How do you hold on to a protein surface where the greasy side chains sit among charges? A binder has to cover the carbon while leaving each charged group with water or a partner. That is the problem at this site on D-aminoacyl-tRNA deacylase from Drosophila melanogaster, and we come to it with a 92-residue minibinder. None of these binders has been made or tested, so every structure and outcome is a prediction.

Here is the target: MRAVIQRVKAAKVTVLDELVSSIGPGLCVLVGIKASDTAKDVEYLVRKILALRLFEEEGKRWQKSVKDLNLELLCVSQFTLYHRLKGNKPDFLAAMKGEEAQELYNQFLDRLGQSYDSTKIKDGKFGAYMQVHIENDGPVTINLESPEQKDTDREVDK

And here is the starting binder: GHEEVPFVMDEANMAEDFDILEKKLEKLLKKAKRRGKDSDHLIKKIKKIQKEVKKVRKRWEKLEKNGDDLKKVAAELEALFFKTYNVIQALR

The predicted pose of the binder on its target:
Amino acid sequence: MRAVIQRVKAAKVTVLDELVSSIGPGLCVLVGIKASDTAKDVEYLVRKILALRLFEEEGKRWQKSVKDLNLELLCVSQFTLYHRLKGNKPDFLAAMKGEEAQELYNQFLDRLGQSYDSTKIKDGKFGAYMQVHIENDGPVTINLESPEQKDTDREVDK
Amino acid sequence: GHEEVPFVMDEANMAEDFDILEKKLEKLLKKAKRRGKDSDHLIKKIKKIQKEVKKVRKRWEKLEKNGDDLKKVAAELEALFFKTYNVIQALR
Repeated sequence: MRAVIQRVKAAKVTVLDELVSSIGPGLCVLVGIKASDTAKDVEYLVRKILALRLFEEEGKRWQKSVKDLNLELLCVSQFTLYHRLKGNKPDFLAAMKGEEAQELYNQFLDRLGQSYDSTKIKDGKFGAYMQVHIENDGPVTINLESPEQKDTDREVDK
Repeated sequence: GHEEVPFVMDEANMAEDFDILEKKLEKLLKKAKRRGKDSDHLIKKIKKIQKEVKKVRKRWEKLEKNGDDLKKVAAELEALFFKTYNVIQALR
């Protein structure tokens, strides 16, 4: 499971110029789900995202987490994080399929809310044609990937 | 197979997606008419998209009722969102 995390002054999602969700200062989180991902991958990313010290305190950088400052998260599903390149043409065969990916993504949002504050977790519109407006603060961009499971013969939980 | 992955549009919410699209196209048509003669091309384009949306929605309703595969009609709906967004940009 992959995430691209951006520290923001503001971010929002629109569909056909209509507002779906917005945040002020906080994190914009793009989440990619691969075919073999499970609830263990969700728990890893939830813990890391909430604990990353990306905010300053008293003029010192890298001191506080989004949770420490009671800031918001805007989460967006982004299957293109599991791209493969054949020359300049991407494919996304490693990404988890539609409804299954949406179910695991919804678990990710629920676990974020349970581990933090559900009123601070904002979502895009899963699977829609969206505009994601990002005012990166810094810039600061962090890539995360959950660790691979030891018995990964590409089987999902038995 | 490989050609089916990844489809990103949520097939479960297509009724809402059609409603969003139809409501937006009505707003765009009103906006284009208020701009007058400079928007006649956009008015024609909006009306053409509205007709396509109605046709695609009817196909979706048949497929949904029969429990048939929705992937093709979902791709057509995605394309209509893209066309409508281009009209939004042209009217800015």

At the outset, the binder's helix 3 lays Phe81, Phe82, Thr84, Tyr85 and Ile88 across the region around target Leu16 and Tyr129. Its helix 1 supplies salt bridges to target Glu18 and Lys125. We compare each variant with the baseline, meaning the best design so far.

## Variant 1

We begin with D10E, N13M, E16F and F82Y, which together seem to hurt predicted binding. In the baseline, binder Glu16 pairs with target Lys125, and binder Phe82 rests against target Tyr129. A phenylalanine cannot keep that salt bridge, which may be part of the cost, but the variant has no reliable placement to inspect. We keep the starting design.

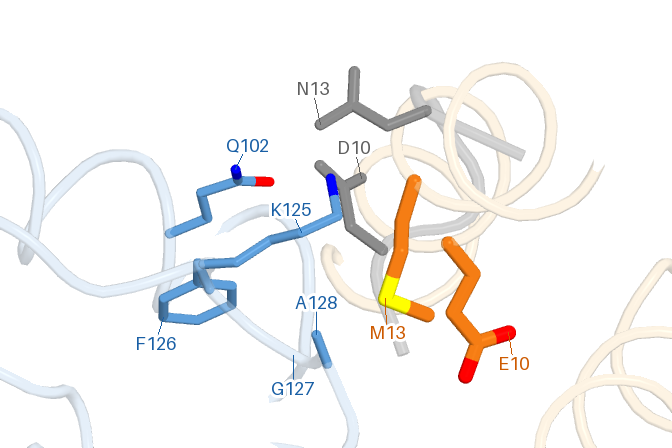
D10E and N13M, overlaid on the earlier pose near target Gln102, Phe126 and Gly127, with old side chains gray, new ones orange and target residues blue. Only one of the repeated predictions is pictured each time, with dashes for its possible hydrogen bonds; only those that persist from model to model count as bonds in the text.

## Variant 2

The combination P6R, M9R and E11A is predicted to enhance affinity. The binder shifts: where its Pro6 lay against target Phe92, Arg6 now meets target Glu99, and Arg9 grazes target Glu99 and Gln102. Binder position 11 makes no lasting contact either way. Added positive charge plausibly suits this acidic target helix, and all three mutations go forward.

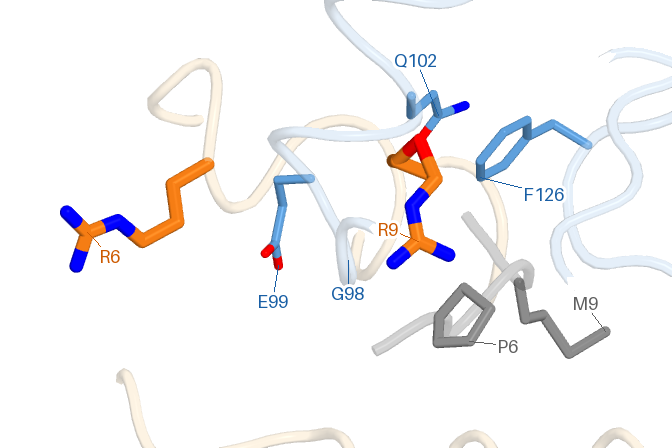
M9R and P6R near target Glu99 and Gln102, with the old binder overlaid on the new pose.

## Variant 3

Relative to the baseline, N13E, F82R, Y85R and I88T are expected to give much weaker binding. The model can no longer place the binder with confidence. Binder Tyr85 had covered target Tyr129 and Gln131, and binder Ile88 target Leu16 and Asp17, so lost packing is a reasonable suspicion. We cannot divide the blame from this variant alone, and the baseline stays.

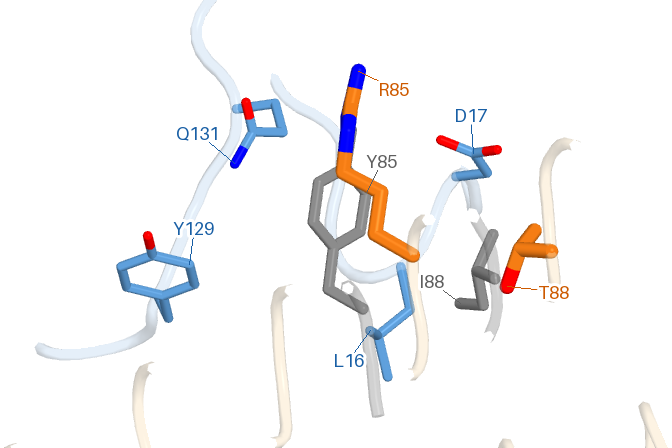
Y85R and I88T beside target Leu16, Asp17, Tyr129 and Gln131.

## Variant 4

Now the binder is altered by I88T alone, and its predicted grip loosens sharply. Threonine branches like isoleucine but is shorter and carries a hydroxyl, probably a poor exchange against target Leu16. No dependable pose remains, so this mutation could by itself account for the previous result. We keep Ile88.

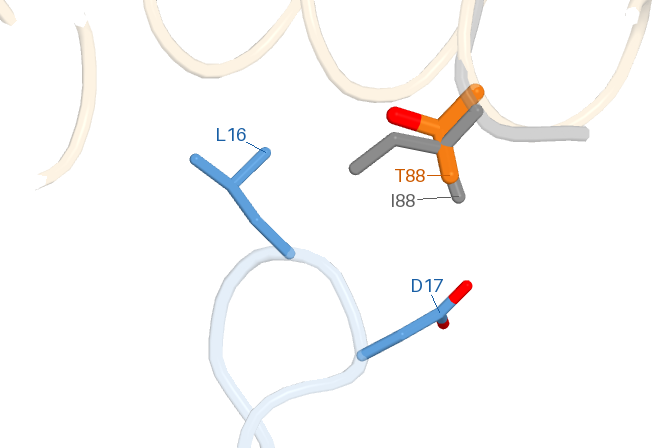
I88T beside target Leu16 and Asp17.

## Variant 5

Next is F82R alone, and the computed verdict is a gain. Arginine lies against target Tyr129 as phenylalanine did, and binder Phe81 regains contact with that ring. Arginine's long chain and flat charged tip may suit an aromatic surface that borders water. We carry Arg82 forward, and notice that a losing combination can hide a helpful mutation.

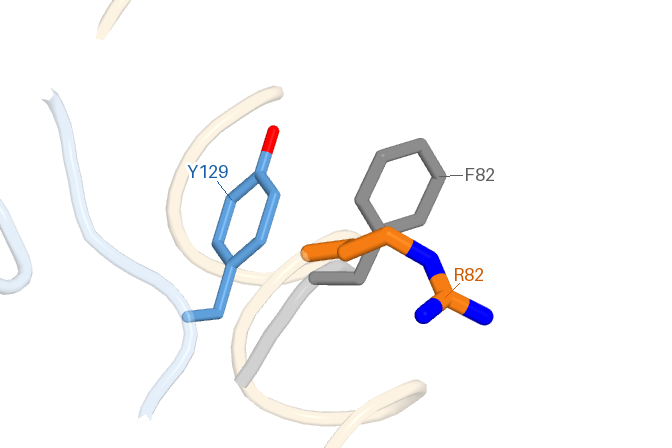
F82R beside target Tyr129.

## Variant 6

The binder with R6Q, K24P, F81Y and R92H is a far weaker predicted hit than the baseline. Binder Arg6 had paired with target Glu99 and Glu103, Lys24 with target Glu18, and Arg92 with target Asp17. Those salt bridges are all at risk, proline may disrupt helix 1, and Tyr81 adds a hydroxyl to a greasy contact. With the placement uncertain, these remain inferences, and we keep none of the mutations.

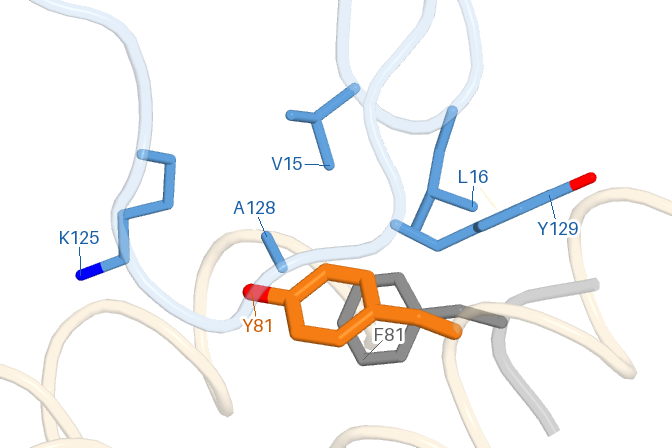
F81Y among target Val15, Leu16 and Tyr129.

## Variant 7

Together, I20L, R82Y and T84K seem to hurt modelled binding badly. Binder Ile20 had only light contacts, but Arg82 lay on target Tyr129 and Thr84 on target Leu16. Giving up the arginine may cost something, as may putting a long, charged lysine against leucine. No trustworthy pose emerges, and the baseline stands.

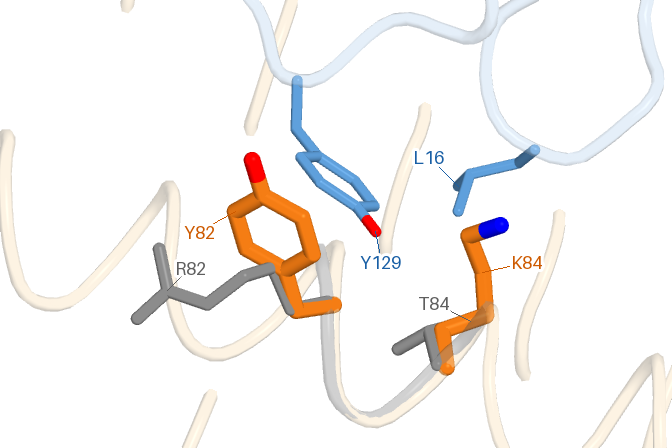
R82Y and T84K, overlaid on the earlier pose beside target Leu16 and Tyr129.

## Variant 8

The set R9D, D10V and F81V is predicted to lower affinity greatly. Binder Phe81 had spanned target Val15, Leu16 and Tyr129, and valine probably lacks that reach. Binder Asp9 also brings negative charge toward the acidic target helix, although D10V removes some. The binder finds no convincing position, so we set this variant aside.

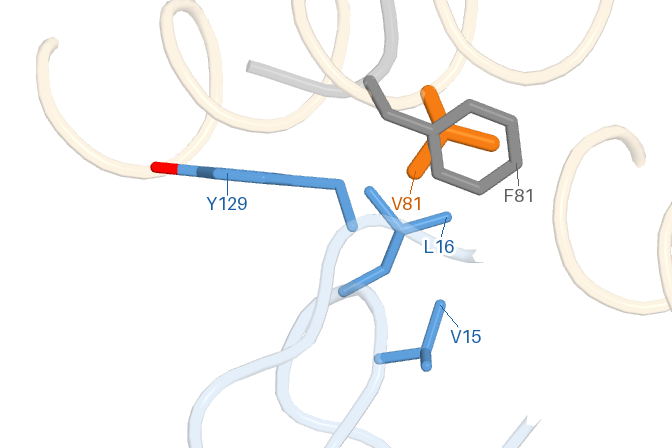
F81V among target Val15, Leu16 and Tyr129.

## Variant 9

Against the baseline, the variant with R9W, I20R, K24L and R82G is expected to bind far worse. Binder Lys24 had hydrogen-bonded to the backbone of target Leu16 and paired with target Glu18, and a leucine side chain can do neither. Binder Arg20 may repel target Lys125, while Gly82 has no side chain to offer target Tyr129. The pose is too uncertain to separate these causes, and nothing goes forward.

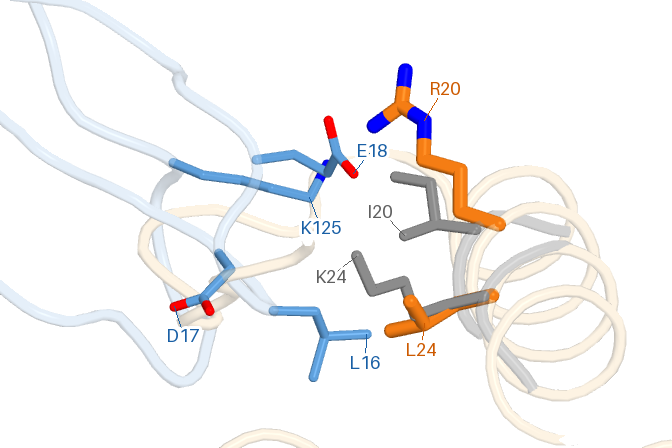
I20R and K24L, overlaid on the earlier pose near target Leu16, Glu18 and Lys125.

## Variant 10

The binder now takes F7Y, D10F, N13T and K71N, and its modelled grip tightens. Binder Asp10 had sat close to the like charge of target Glu99, whereas Phe10 covers target Gly98 and Glu99 without that repulsion. Binder Thr13 hydrogen-bonds to target Gln102, which Asn13 only brushed, and binder Tyr7 and Asn71 make glancing contacts. Elsewhere, binder Arg6 adds packing with target Glu100, and Ile20 with target Lys125.

Positions 10 and 13 offer the likeliest explanation, but neither is isolated. All four mutations enter the baseline.

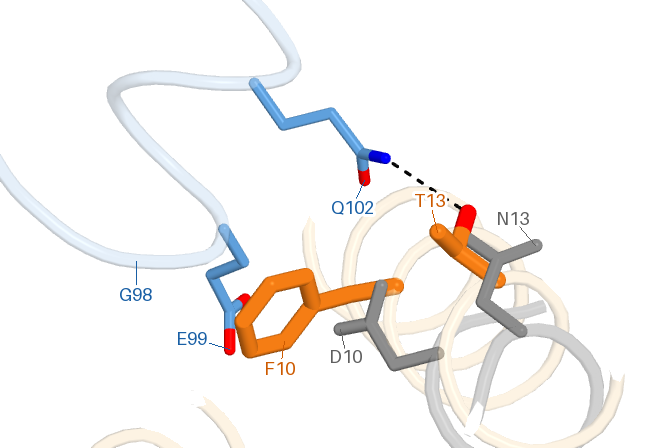
D10F and N13T beside target Gly98, Glu99 and Gln102.

## Variant 11

For D17N, the computed verdict is neutral. The binder's Asp17 had formed a salt bridge with target Lys125, and asparagine instead hydrogen-bonds to the backbone of target Phe126. Binder Phe81 picks up target Ala128 while Arg6 lets go of target Glu100. These trades appear to cancel, and the baseline keeps its aspartate.

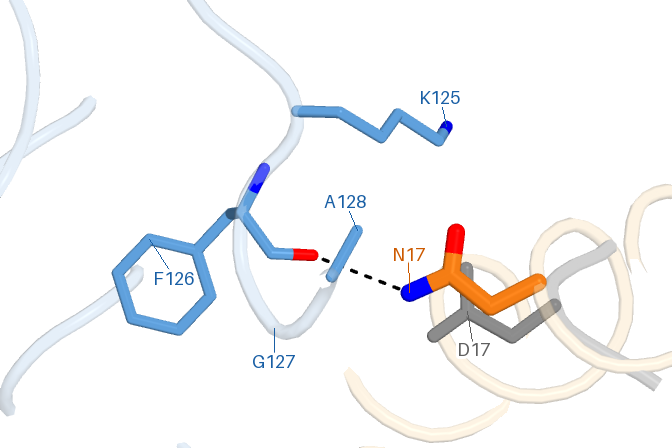
D17N near target Lys125 and Phe126.

## Variant 12

With Y7N, F10D and Y85I, the binder is predicted to be a much weaker hit. The pose moves. Binder Ile85 keeps target Leu16 but loses target Tyr129 and Gln131, Asp10 only skims target Gly98 and Glu99, and Arg6 loses its packing along the acidic target helix. Both binder helices at the interface seem to suffer, and we discard the set.

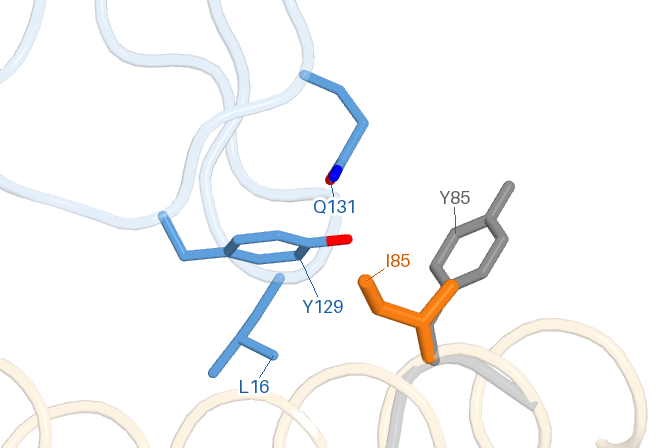
Y85I near target Leu16, Tyr129 and Gln131, with the old binder overlaid on the new pose.

## Variant 13

The mutations E78T, F81N and T84M seem to do great harm to predicted binding. Binder Phe81 had covered target Val15 and Leu16, with Thr84 also against that leucine and Glu78 only loosely involved. A small, polar asparagine probably serves that patch poorly, and methionine may crowd it. The model settles on no clear arrangement, and the baseline is unchanged.

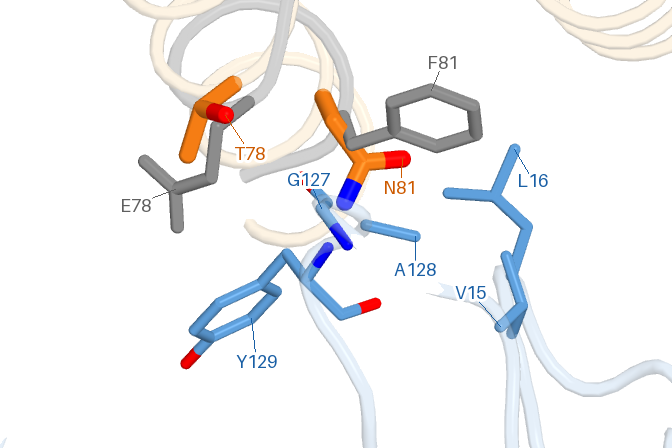
F81N and E78T, overlaid on the earlier pose near target Val15, Leu16 and Tyr129.

## Variant 14

Compared with the baseline, the variant carrying D69S, F81M and R92K is expected to bind better. Binder Met81 sits against target Ala128, where phenylalanine had met target Val15 and Leu16. Binder Lys92 preserves the salt bridge to target Asp17, loop position 69 stays out of contact, and Tyr85 loses target Leu16.

These contacts do not clearly explain the gain, though flexible methionine may fit more comfortably. We carry all three mutations forward.

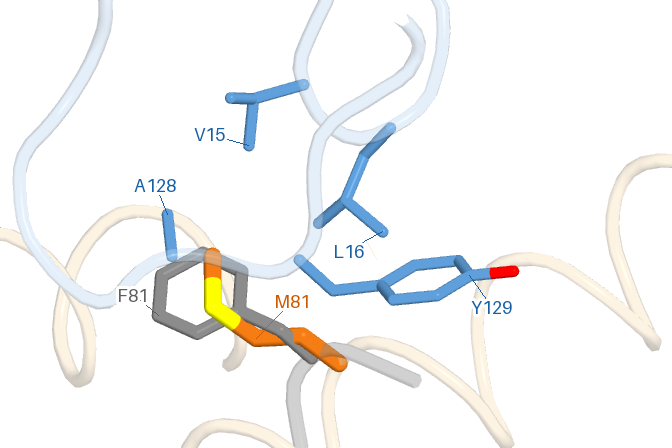
F81M among target Val15, Leu16, Ala128 and Tyr129.

## Variant 15

Alter the binder by A74S, and its predicted grip stays about as it was. Neither side chain at this helix 3 position touches the target consistently, so the added hydroxyl presumably has little to act on. Ala74 stays.

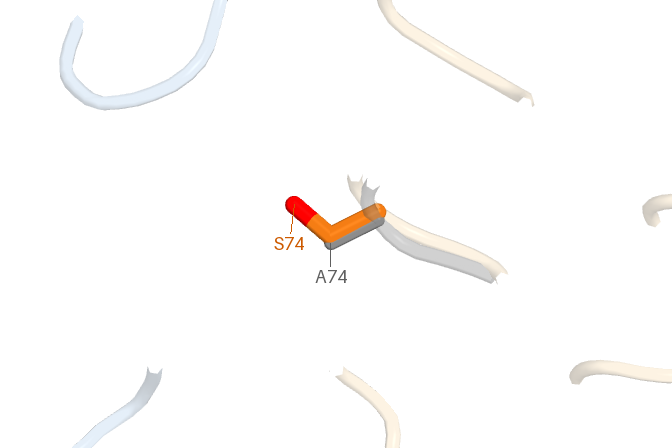
A74S, with no target residue near enough to be drawn.

## Variant 16

On Q89L, the computed verdict is no real change. Binder Gln89 only grazed target Asp17, and leucine finds no regular partner. Binder Tyr85 recovers its contact with target Leu16, apparently to little effect. We keep Gln89.

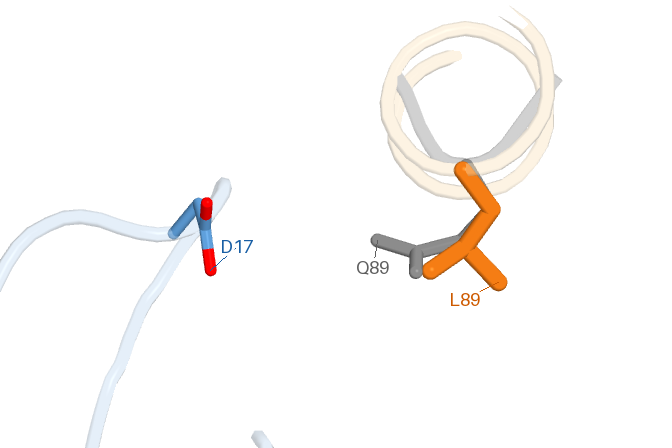
Q89L near target Asp17.

## Variant 17

The binder with Y85A is modelled as a far weaker hit than the baseline. Alanine still meets target Tyr129 but no longer reaches target Gln131, and binder Ile88 loses target Asp17. Because this mutation comes alone, we can assign the loss to position 85, where the large ring probably both covers the target and helps seat the helix. Tyr85 stays.

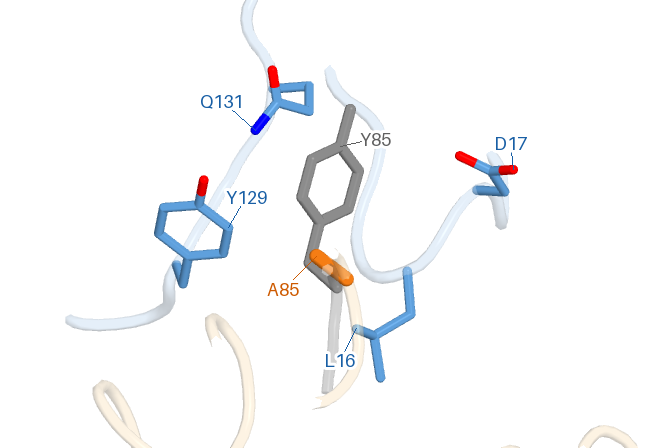
Y85A among target Leu16, Asp17, Tyr129 and Gln131.

## What this target asks of a binder

The best design overall is variant 14, with a confidently modelled interface and far better predicted binding than the start. It carries P6R, F7Y, M9R, D10F, E11A, N13T, D69S, K71N, F81M, F82R and R92K.

Here is its sequence: GHEEVRYVRFAATMAEDFDILEKKLEKLLKKAKRRGKDSDHLIKKIKKIQKEVKKVRKRWEKLEKNGDSLNKVAAELEALMRKTYNVIQALK

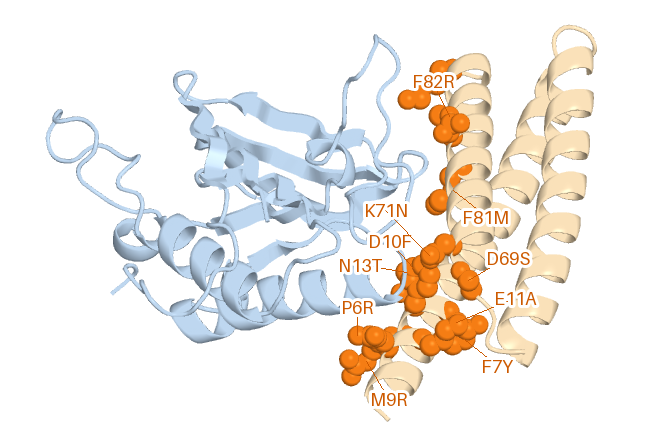
The whole final complex, with the target pale blue, the binder pale orange and side chains that differ from the start as orange spheres.

So what do the predictions favor? The firmest evidence comes from single mutations on the binder's helix 3. They favor hydrophobic Ile88 against target Leu16, the large ring of Tyr85 across target Tyr129 and Gln131, and arginine over phenylalanine at 82, beside target Tyr129. Binder position 81 appears to suit a sizeable nonpolar side chain, methionine or phenylalanine, though we only see it change in company.

On helix 1, where the gains come in groups, the predictions favor complementing the target's acidic helix. Binder Arg6 lies along target Glu99 and Glu103, Arg9 pairs with target Glu103, uncharged Phe10 covers target Gly98 and Glu99, and Thr13 hydrogen-bonds to target Gln102. Opposite charges complete the interface: binder Glu16 and Asp17 with target Lys125, binder Lys24 with target Glu18, and binder Lys92 with target Asp17. Asparagine does about as well at binder position 17, and positions 74 and 89 tolerate the mutations tried.

Above all, the predictions argue against shrinking binder Tyr85 or making Ile88 smaller and polar. More tentatively, they argue against small or polar residues at 81, acids facing the acidic helix, and giving up Lys24. The binder they favor keeps the greasy patch covered and meets the charges around it with their opposites.